# Reading an antibody interface on a bacterial heme-binding protein

The target is a heme-binding protein from Pseudomonadota, possibly just one domain of it. The site is mostly helical, with a short strand and some loop residues alongside, and the binder is an antibody Fv.

Target sequence: MMTLTLEQARRAVDCALELADTRYTQRPLSAAVCDAHGELLSFARMDNAKLLTIELTQRKARTSSRLGCTTQAFLQRLQKESLDISYFADPRFTALPGGVPILHNGKCLGAVAVGGLSAQEDHDAAMAVAECLLKEIAE

Starting Fv: VH: QVQLVQSGAEVKKPGSSVKVSCKASGGNLLYSQFSWVRQAPGQGLEWMGGIYAVDGVTNYAQKFQGRVTITADESSAYMELSSLRSEDTAVYYCATLKENASDDADSYWGQGTLVTVSS VL: DIQMTQSPSTLSASVGDRVTITCRASQNIMDYLAWYQQKPGKAPNLLIYKASNLQTGVPSRFSGSGSGTEFTLTISSLQPDDLATYYCQQLKQGYTFGQGTKVEVK

Co-folded model of the target and the binder:
């Protein structure tokens, strides 16, 4: 598998929406999937999701894809090494947890992100969505 | 079917270190947390720590901070315990528990690795 | 670290009895709790996840309830095959276990 398709990205967003229903008691969230370049493939927001999450969730996916790591790991790195996020020269990066890269056969195919829950919940949800997508790719 | 297969039994002297490996096959566990759990003879289960293979983020039980190091790659996890004492004699398991989006769960445990610490 | 306290430590009951095992967390863990059964010489088997969801293949006589800090595993009608040690595990922060409950049949 060389690249994520729109169909795969849409199903991953649907997986995130299902998690809101089944795991998070319909708490409103936003979900984004981007390709290996950090560019958006699919996005959805639930009714009543906070408007901040529209841009923020997309930035989590972008950051995770372009760095090849979770935004949680990126945050830990910035803190541990006392780095400023602006050193990474992308004004659309964020270090807020909730972005997770799609890694397959040693390559980053893109990333998924969730926003609108707590930081840890956004991270956990994005991990579950990434696995959902990876299982589909491995088929 | 995912299977977790651990390295073989070890006999160690006090003060040394042991490294136990856990290899996953039959699936991809990159987005799961690999945990290490031990059980001394006749005792209960004791969580030691865990790691997400995707980003290498670790979490250690306070009791083992400073003595345990957990690492992983896409298909394997490793646990190293240093400054061994006789109290560290136990069976060491690697394990995962994942909750799926469909309100389901997968639970995988290795067969266990006996580590004996004796002088 | 979140401490998990199980009671009782040992339980003796007759076949057909209703058995309850409780587990208390030192802080709120919401529903992030699992229950395991372990037989001698074997790795633990998952019974219940997210406090109340029955794992596929586990007999319906097993059920879990609770949230926050107090949780209960119930065996509605004890069977000989249920002789084992039972553990709760919190999955909110770290993944600590209770000390276990050994169930014996009279």
């Amino acid at each position: 598998m060389m690249t994520l398709t729109l169909e795969q990205a849409r199903r991953a967003v649907d997986c995130a929406l299902e998690l809101a229903d089944t795991r998070y008691t319909q708490r409103p969230l936003s979900a984004a999937v981007c390709d290996a370049h950090g560019e958006l493939l699919s996005f959805a927001r639930m009714d009543n999701a906070k408007l901040l999450t529209i841009e923020l969730t997309q930035r989590k996916a972008r950051t995770s894809s372009r760095l090849g790591c979770t935004t949680q790991a990126f945050l830990q790195r910035l803190q541990k090494e006392s780095l400023d996020i602006s050193y990474f020269a992308d004004p659309r990066f964020t270090a807020l947890p909730g972005g997770v890269p799609i890694l397959h056969n040693g390559k980053c195919l893109g990333a998924v992100a969730v926003g609108g829950l707590s930081a840890q919940e956004d991270h956990d949800a994005a991990m579950a969505v990434a696995e959902c997508l990876l299982k589909e790719i491995a088929e | 079917q995912v299977q977790l297969v651990q390295s073989g039994a070890e006999v160690k002297k006090p003060g040394s270190s042991v490294k136990v490996s856990c290899k996953a096959s039959g699936g991809n566990l990159l987005y799961s947390q690999f945990s290490w759990v031990r059980q001394a003879p006749g005792q209960g289960l004791e969580w030691m720590g865990g790691i997400y293979a995707v980003d290498g983020v670790t979490n250690y039980a306070q009791k083992f901070q400073g003595r345990v190091t957990i690492t992983a790659d896409e298909s394997s996890a490793y646990m190293e315990l240093s400054s061994l004492r006789s109290e560290d004699t136990a069976v060491y398991y690697c394990a995962t528990l994942k909750e799926n989006a469909s309100d389901d769960a997968d639970s995988y445990w290795g067969q266990g690795t006996l580590v004996t610490v004796s002088s | 670290d979140i401490q998990m306290t199980q009671s009782p430590s040992t339980l003796s009951a007759s076949v057909g009895d209703r058995v309850t095992i409780t587990c208390r967390a030192s802080q709120n863990i919401m529903d992030y709790l699992a229950w395991y059964q372990q037989k001698p010489g074997k790795a633990p088997n998952l019974l219940i996840y997210k406090a109340s969801n029955l794992q596929t293949g586990v007999p319906s006589r097993f059920s879990g309830s609770g949230s926050g800090t107090e949780f209960t595993l119930t065996i509605s009608s004890l069977q000989p095959d249920d002789l084992a040690t039972y553990y709760c595990q919190q999955l909110k922060q770290g993944y600590t276990f209770g000390q276990g409950t050994k169930v014996e049949v009279k």

All structures and effects on binding here are computed, and none comes from experiment. Numbering is sequential along each chain and follows no antibody scheme. Binder residues carry VH or VL, and unlabelled residues are the target's. Each step is built on and compared with the best design so far, called the reference.

## 1. VH Y31→E

VH Y31, in CDR-H1, rests against V100, M127, A130, E131 and L134, and hydrogen bonds to the backbone of P101 and L103. Introducing VH Y31→E greatly decreases predicted affinity, so the reference stays. The variant has no reliable pose. Glutamate probably cannot fill this largely nonpolar patch, and it would bring negative charge close to E131.

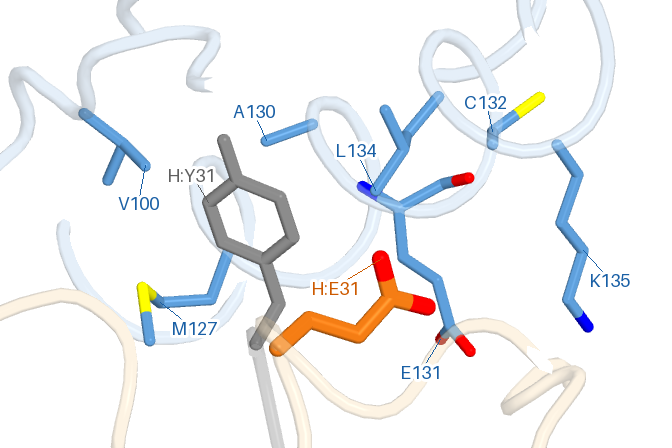
VH Y31→E overlaid on the reference pose near V100, M127, E131 and L134, with the old side chain gray, the new one orange and target residues blue. Only one of the repeated predictions is pictured each time, with dashes for its possible hydrogen bonds; a bond that most other predictions lack is treated as absent in the text.

## 2. VL K92→L

VL K92, in CDR-L3, has no consistent contact with the target. The computed verdict on VL K92→L is stabilizing for binding, and this becomes the reference. The leucine packs against Q120, while VL M30 gains contact with E121 and VL Y32 hydrogen bonds to D124. A nonpolar side chain here likely helps the light chain settle against that helix.

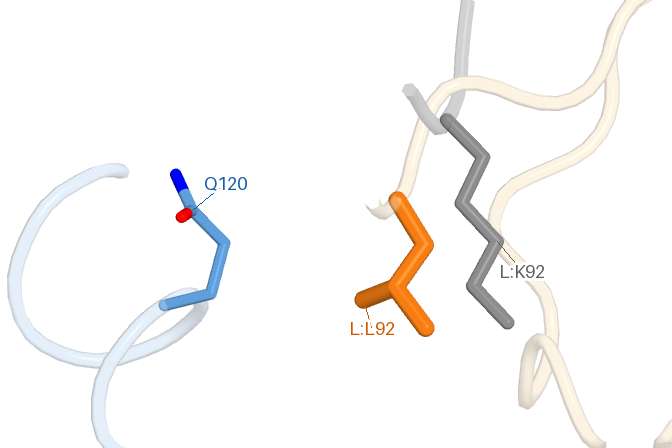
VL K92→L beside Q120.

## 3. VH Y31→Q/V54→D/K98→N and VL Y49→F

VH Y31 occupies its nonpolar patch, VH V54 lies against L103 and M127, VH K98 forms a salt bridge with E131, and framework residue VL Y49 grazes R23. With these four replacements, the predicted association deteriorates sharply, and none is kept. No dependable pose emerges. Losing nonpolar packing and a salt bridge together could explain that, but the blame cannot be divided.

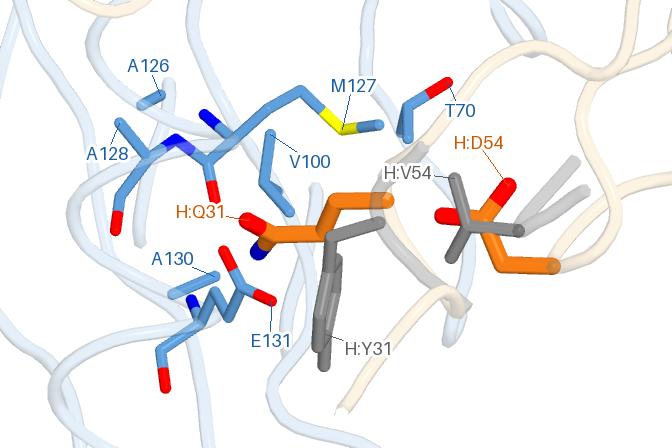
VH Y31→Q/V54→D superimposed on the reference pose near T70, V100, M127 and E131.

## 4. VH E99→Y and VL Q93→W

VH E99, in CDR-H3, packs against R23 and forms a salt bridge with it, while VL Q93 has no regular partner. Benchmarked against the reference, the variant ranks lower for predicted binding and is dropped. VH Y99 still lies against R23 and makes a backbone hydrogen bond to it, but the charge pair is gone. VL W93 only brushes Q76 and Q120. Either replacement could be responsible.

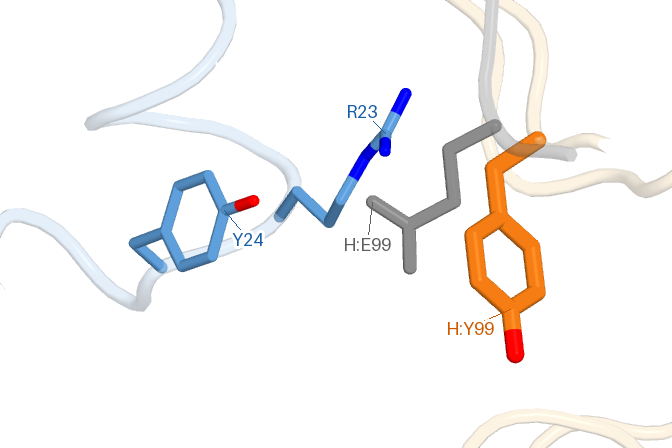
VH E99→Y with R23 and Y24.

## 5. VH E99→Y and VL Y95→W

The same salt-bridging VH E99 is replaced, now together with VL Y95, a CDR-L3 residue with no lasting target contact. Introducing this pair increases predicted affinity, and both are carried forward. VH Y99 only skims R23 and A128, VL W95 finds no steady partner, and VH D103 gains a backbone hydrogen bond to R23.

These contacts do not readily explain the gain. Steps 4 and 5 share VH E99→Y, so the salt bridge appears dispensable, and the light-chain replacement separates their outcomes.

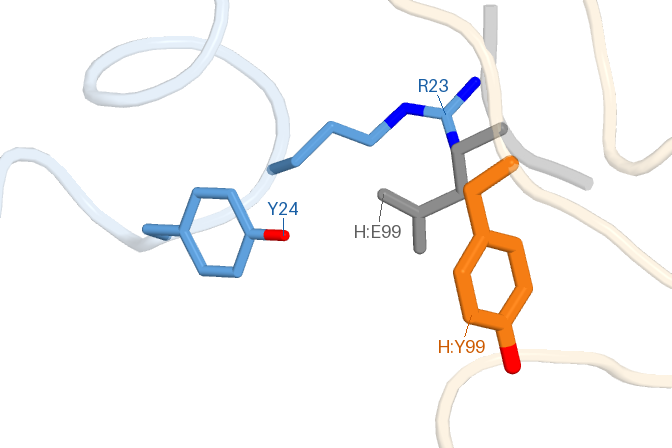
VH E99→Y shown next to R23 and Y24.

## 6. VH D55→K

VH D55, in CDR-H2, hydrogen bonds to T70 and touches A73. The computed verdict on VH D55→K is strongly destabilizing for binding, leaving the reference in place. The complex can no longer be modelled with confidence. A short hydrogen-bond acceptor probably suits the T70 loop, and lysine's long, positive side chain cannot fill that role.

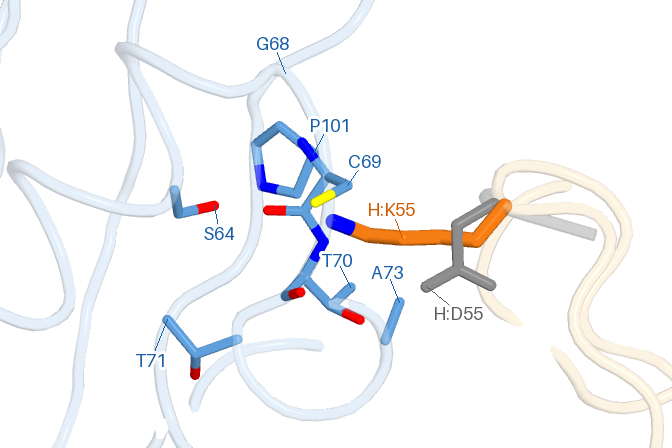
VH D55→K overlaid on the reference pose near C69, T70 and A73.

## 7. VH V57→A/D103→G

VH V57 sits against A73, and VH D103 makes a backbone hydrogen bond to R23. With both replacements, the modelled association seems to improve, giving a new reference. Both contacts survive. VH Y52 now reaches H123, VH V54 reaches P101, and VH D55 trades A73 for C69. Smaller side chains may let the loops seat more closely, though neither replacement is tested alone.

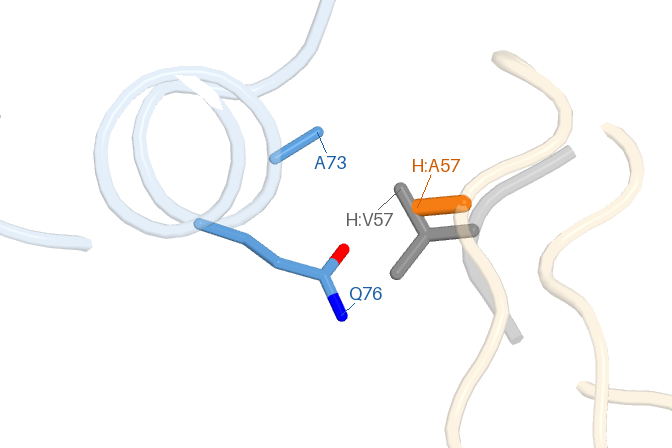
VH V57→A beside A73 and Q76.

## 8. VH V54→I/D55→V/G103→I/D104→E

VH V54 contacts P101, L103 and M127, while VH D55 touches C69 and hydrogen bonds to T70, including its backbone. VH G103 and VH D104 each make a backbone hydrogen bond to R23. Against the reference, this variant ranks far lower for predicted binding and is discarded. Its pose is uncertain. Valine's inability to replace the aspartate's hydrogen bonds would fit step 6, but the other three replacements may contribute.

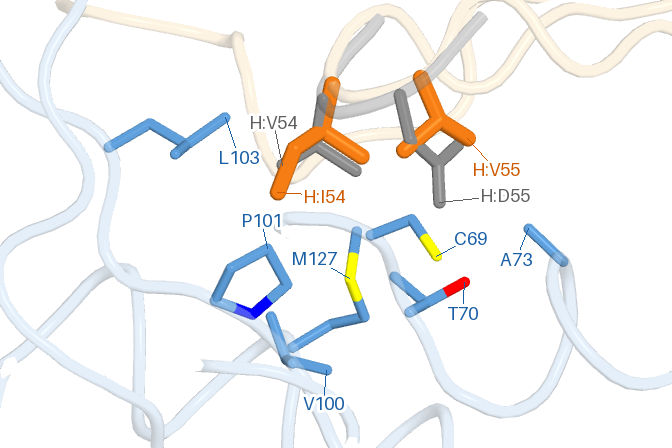
VH V54→I/D55→V among C69, T70, P101, L103 and M127.

## 9. VH N28→T

VH N28, in CDR-H1, makes glancing contact with E131 and L134. Introducing VH N28→T leaves predicted affinity about unchanged, so the reference stands. Threonine just brushes E131, and VH Y52 loses contact with H123. This looks like a rim position where either small polar residue will do.

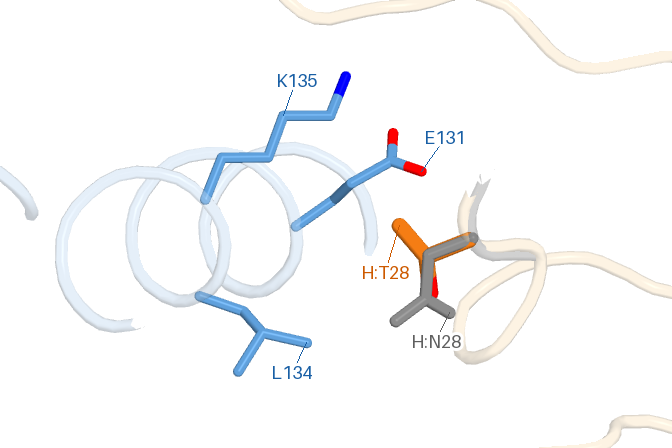
VH N28→T near E131, L134 and K135.

## 10. VH S32→T/A101→Y

VH S32 grazes M127, and VH A101, in CDR-H3, lightly touches C15, L19, T22, R23 and A128. The computed verdict on the pair is roughly neutral for binding, and neither is adopted. VH T32 still grazes M127. VH Y101 packs against C15, E18 and L19 and hydrogen bonds to E18, while VH Y52 loses H123. There seems to be room for a ring, but the added contacts bring no net gain.

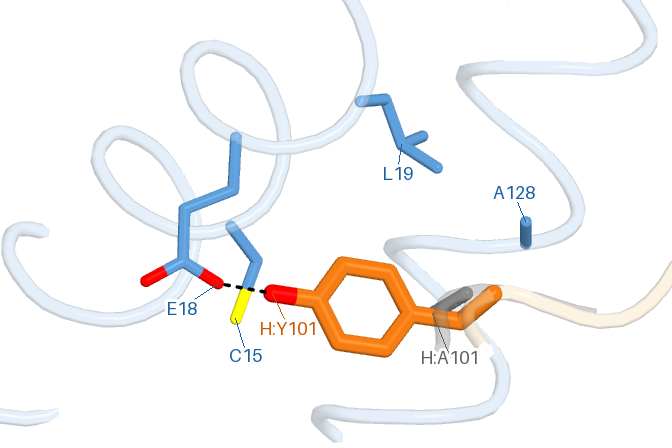
VH A101→Y with C15, E18, L19 and A128.

## 11. VL Y32→D

VL Y32, in CDR-L1, lies against Q120 and E121, hydrogen bonding to their backbone and to D124. With VL Y32→D, the modelled association seems to deteriorate, so the tyrosine stays. Aspartate holds no steady contact, and the backbone hydrogen bonds from VH N100 and VH G103 to R23 also disappear. It is probably too short, and its charge is poorly matched to E121 and D124.

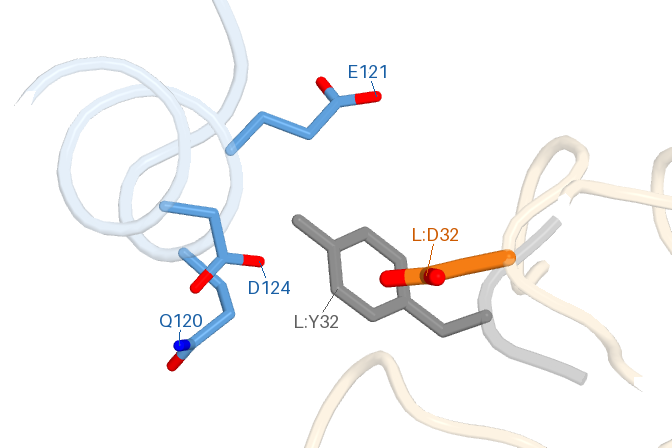
VL Y32→D facing Q120, E121 and D124.

## 12. VH L30→M/A101→W/G103→Q and VL Y32→H

VH L30 rests on L103, VH A101 lightly touches the L19 and A128 region, VH G103 bonds to R23 through the backbone, and VL Y32 engages Q120, E121 and D124. Benchmarked against the reference, the variant ranks far lower for predicted binding and is set aside.

VH W101 reaches E18 and C132, but VH M30 and VH Q103 have no stable contacts, and VL H32 merely brushes E121. Those combined losses plausibly outweigh anything the tryptophan adds.

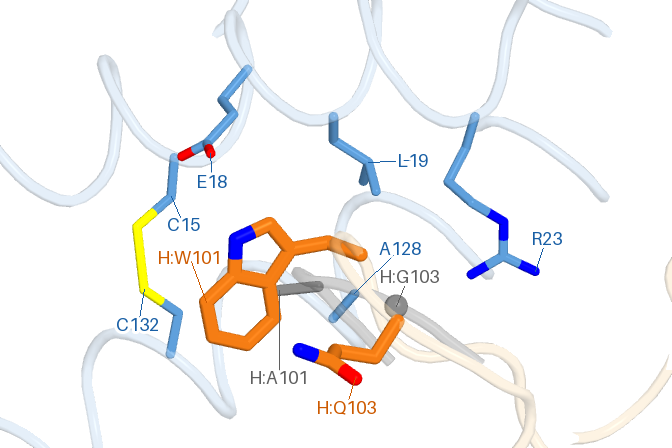
VH A101→W/G103→Q near E18, L19, R23 and C132.

## 13. VH Y31→W/G103→F

VH Y31 combines nonpolar packing with hydrogen bonds to the P101 and L103 backbone, and VH G103 has its backbone bond to R23. Introducing this pair greatly decreases predicted affinity, and the reference is retained. VH W31 keeps M127, A130, E131 and L134 but loses V100 and the hydrogen bonds. VH F103 touches T22 and no longer bonds to R23. Aromatic bulk may be no substitute for tyrosine's shape and hydroxyl, although either replacement could be costly.

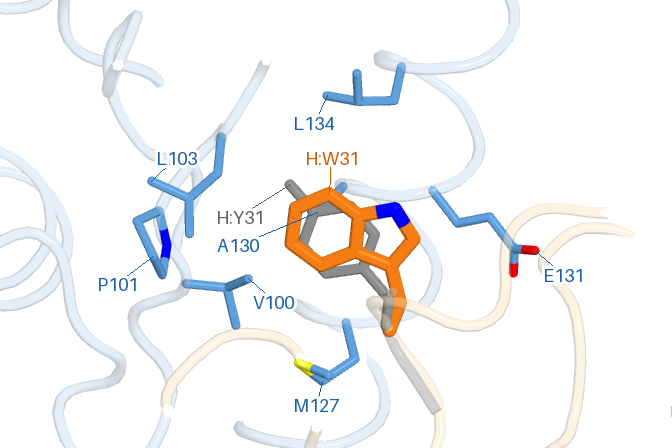
VH Y31→W amid V100, P101, L103, M127 and L134.

## 14. VH Y31→F/Y52→A/V54→P/Y99→E

VH Y31 sits in its usual patch, VH Y52 covers H123 and M127, VH V54 contacts P101, L103 and M127, and VH Y99 skims R23 and A128. The computed verdict on the set is strongly destabilizing for binding, so nothing is kept.

VH F31 retains most of the packing but none of the hydrogen bonds. VH A52 falls out of contact, and VH P54 loses P101. VH E99 restores the R23 salt bridge without rescuing the design. The missing hydroxyl is a plausible cause, but it is not isolated here.

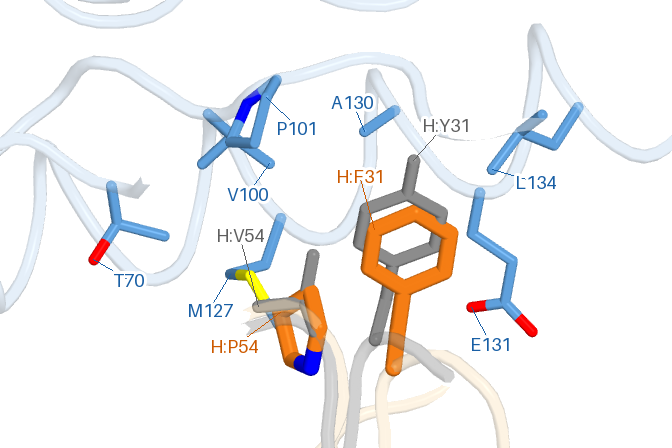
VH Y31→F/V54→P near V100, P101, M127 and L134.

## 15. VH A101→V/D106→E and VL I29→V/L91→Q

VH A101 has only light contacts, including L19 and A128, and VH D106 sits near the like-charged E131. Neither VL I29 nor VL L91 steadily touches the target. With these four replacements, the modelled association seems to improve, and all are carried forward.

VH V101 packs against A128 and C132, VH E106 no longer stays near E131, and the two VL positions remain out of contact. Elsewhere, VH K98 packs on E131, VH Y99 meets D124, and VL N53 hydrogen bonds to R23. Snugger packing and less repulsion are likely contributors, though no single replacement can be credited.

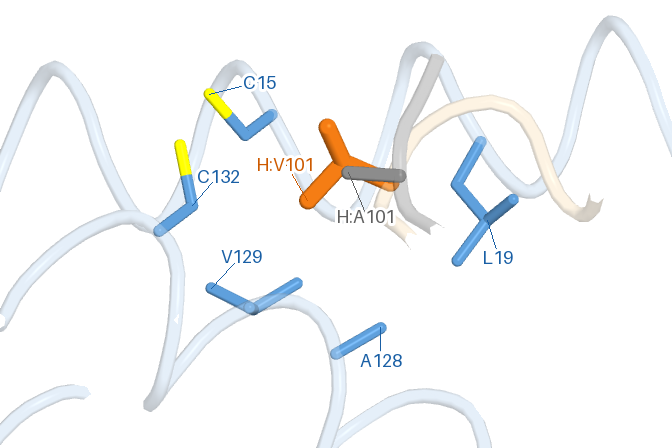
VH A101→V with L19, A128 and C132.

## The resulting design and what the target favors

The best design comes from step 15. It carries VH V57→A/E99→Y/A101→V/D103→G/D106→E and VL I29→V/L91→Q/K92→L/Y95→W, has a confidently modelled interface, and is predicted to bind far better than the starting Fv.

Final Fv: VH: QVQLVQSGAEVKKPGSSVKVSCKASGGNLLYSQFSWVRQAPGQGLEWMGGIYAVDGATNYAQKFQGRVTITADESSAYMELSSLRSEDTAVYYCATLKYNVSGDAESYWGQGTLVTVSS VL: DIQMTQSPSTLSASVGDRVTITCRASQNVMDYLAWYQQKPGKAPNLLIYKASNLQTGVPSRFSGSGSGTEFTLTISSLQPDDLATYYCQQQLQGWTFGQGTKVEVK

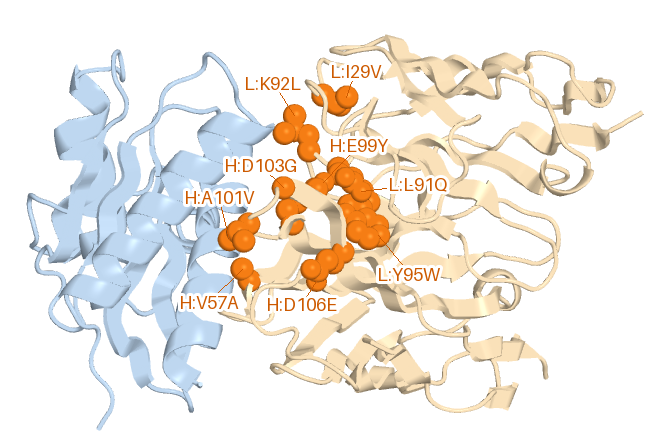
The whole final complex, with the target pale blue, the binder pale orange and side chains that differ from the start as orange spheres.

The predictions favor tyrosine at VH 31, covering the nonpolar patch around V100, M127 and L134 while bonding to the strand backbone. They also favor aspartate at VH 55 for T70, tyrosine at VL 32 for Q120, E121 and D124, and leucine at VL 92 against Q120. Each is backed by a single-replacement comparison.

With less direct evidence, they favor nonpolar or aromatic packing from VH L30, VH Y52 and VH V54 across L103 and M127, and VH K98 opposite E131. Small residues at VH 57 and VH 103 and valine at VH 101 appear in improved combinations. R23 accepts varied polar partners, ending with VH S102, VH D104, VL Y49 and VL N53.

The predictions argue against acidic residues at VH 31 or VL 32, lysine at VH 55, and trading hydrogen bonds for bulk.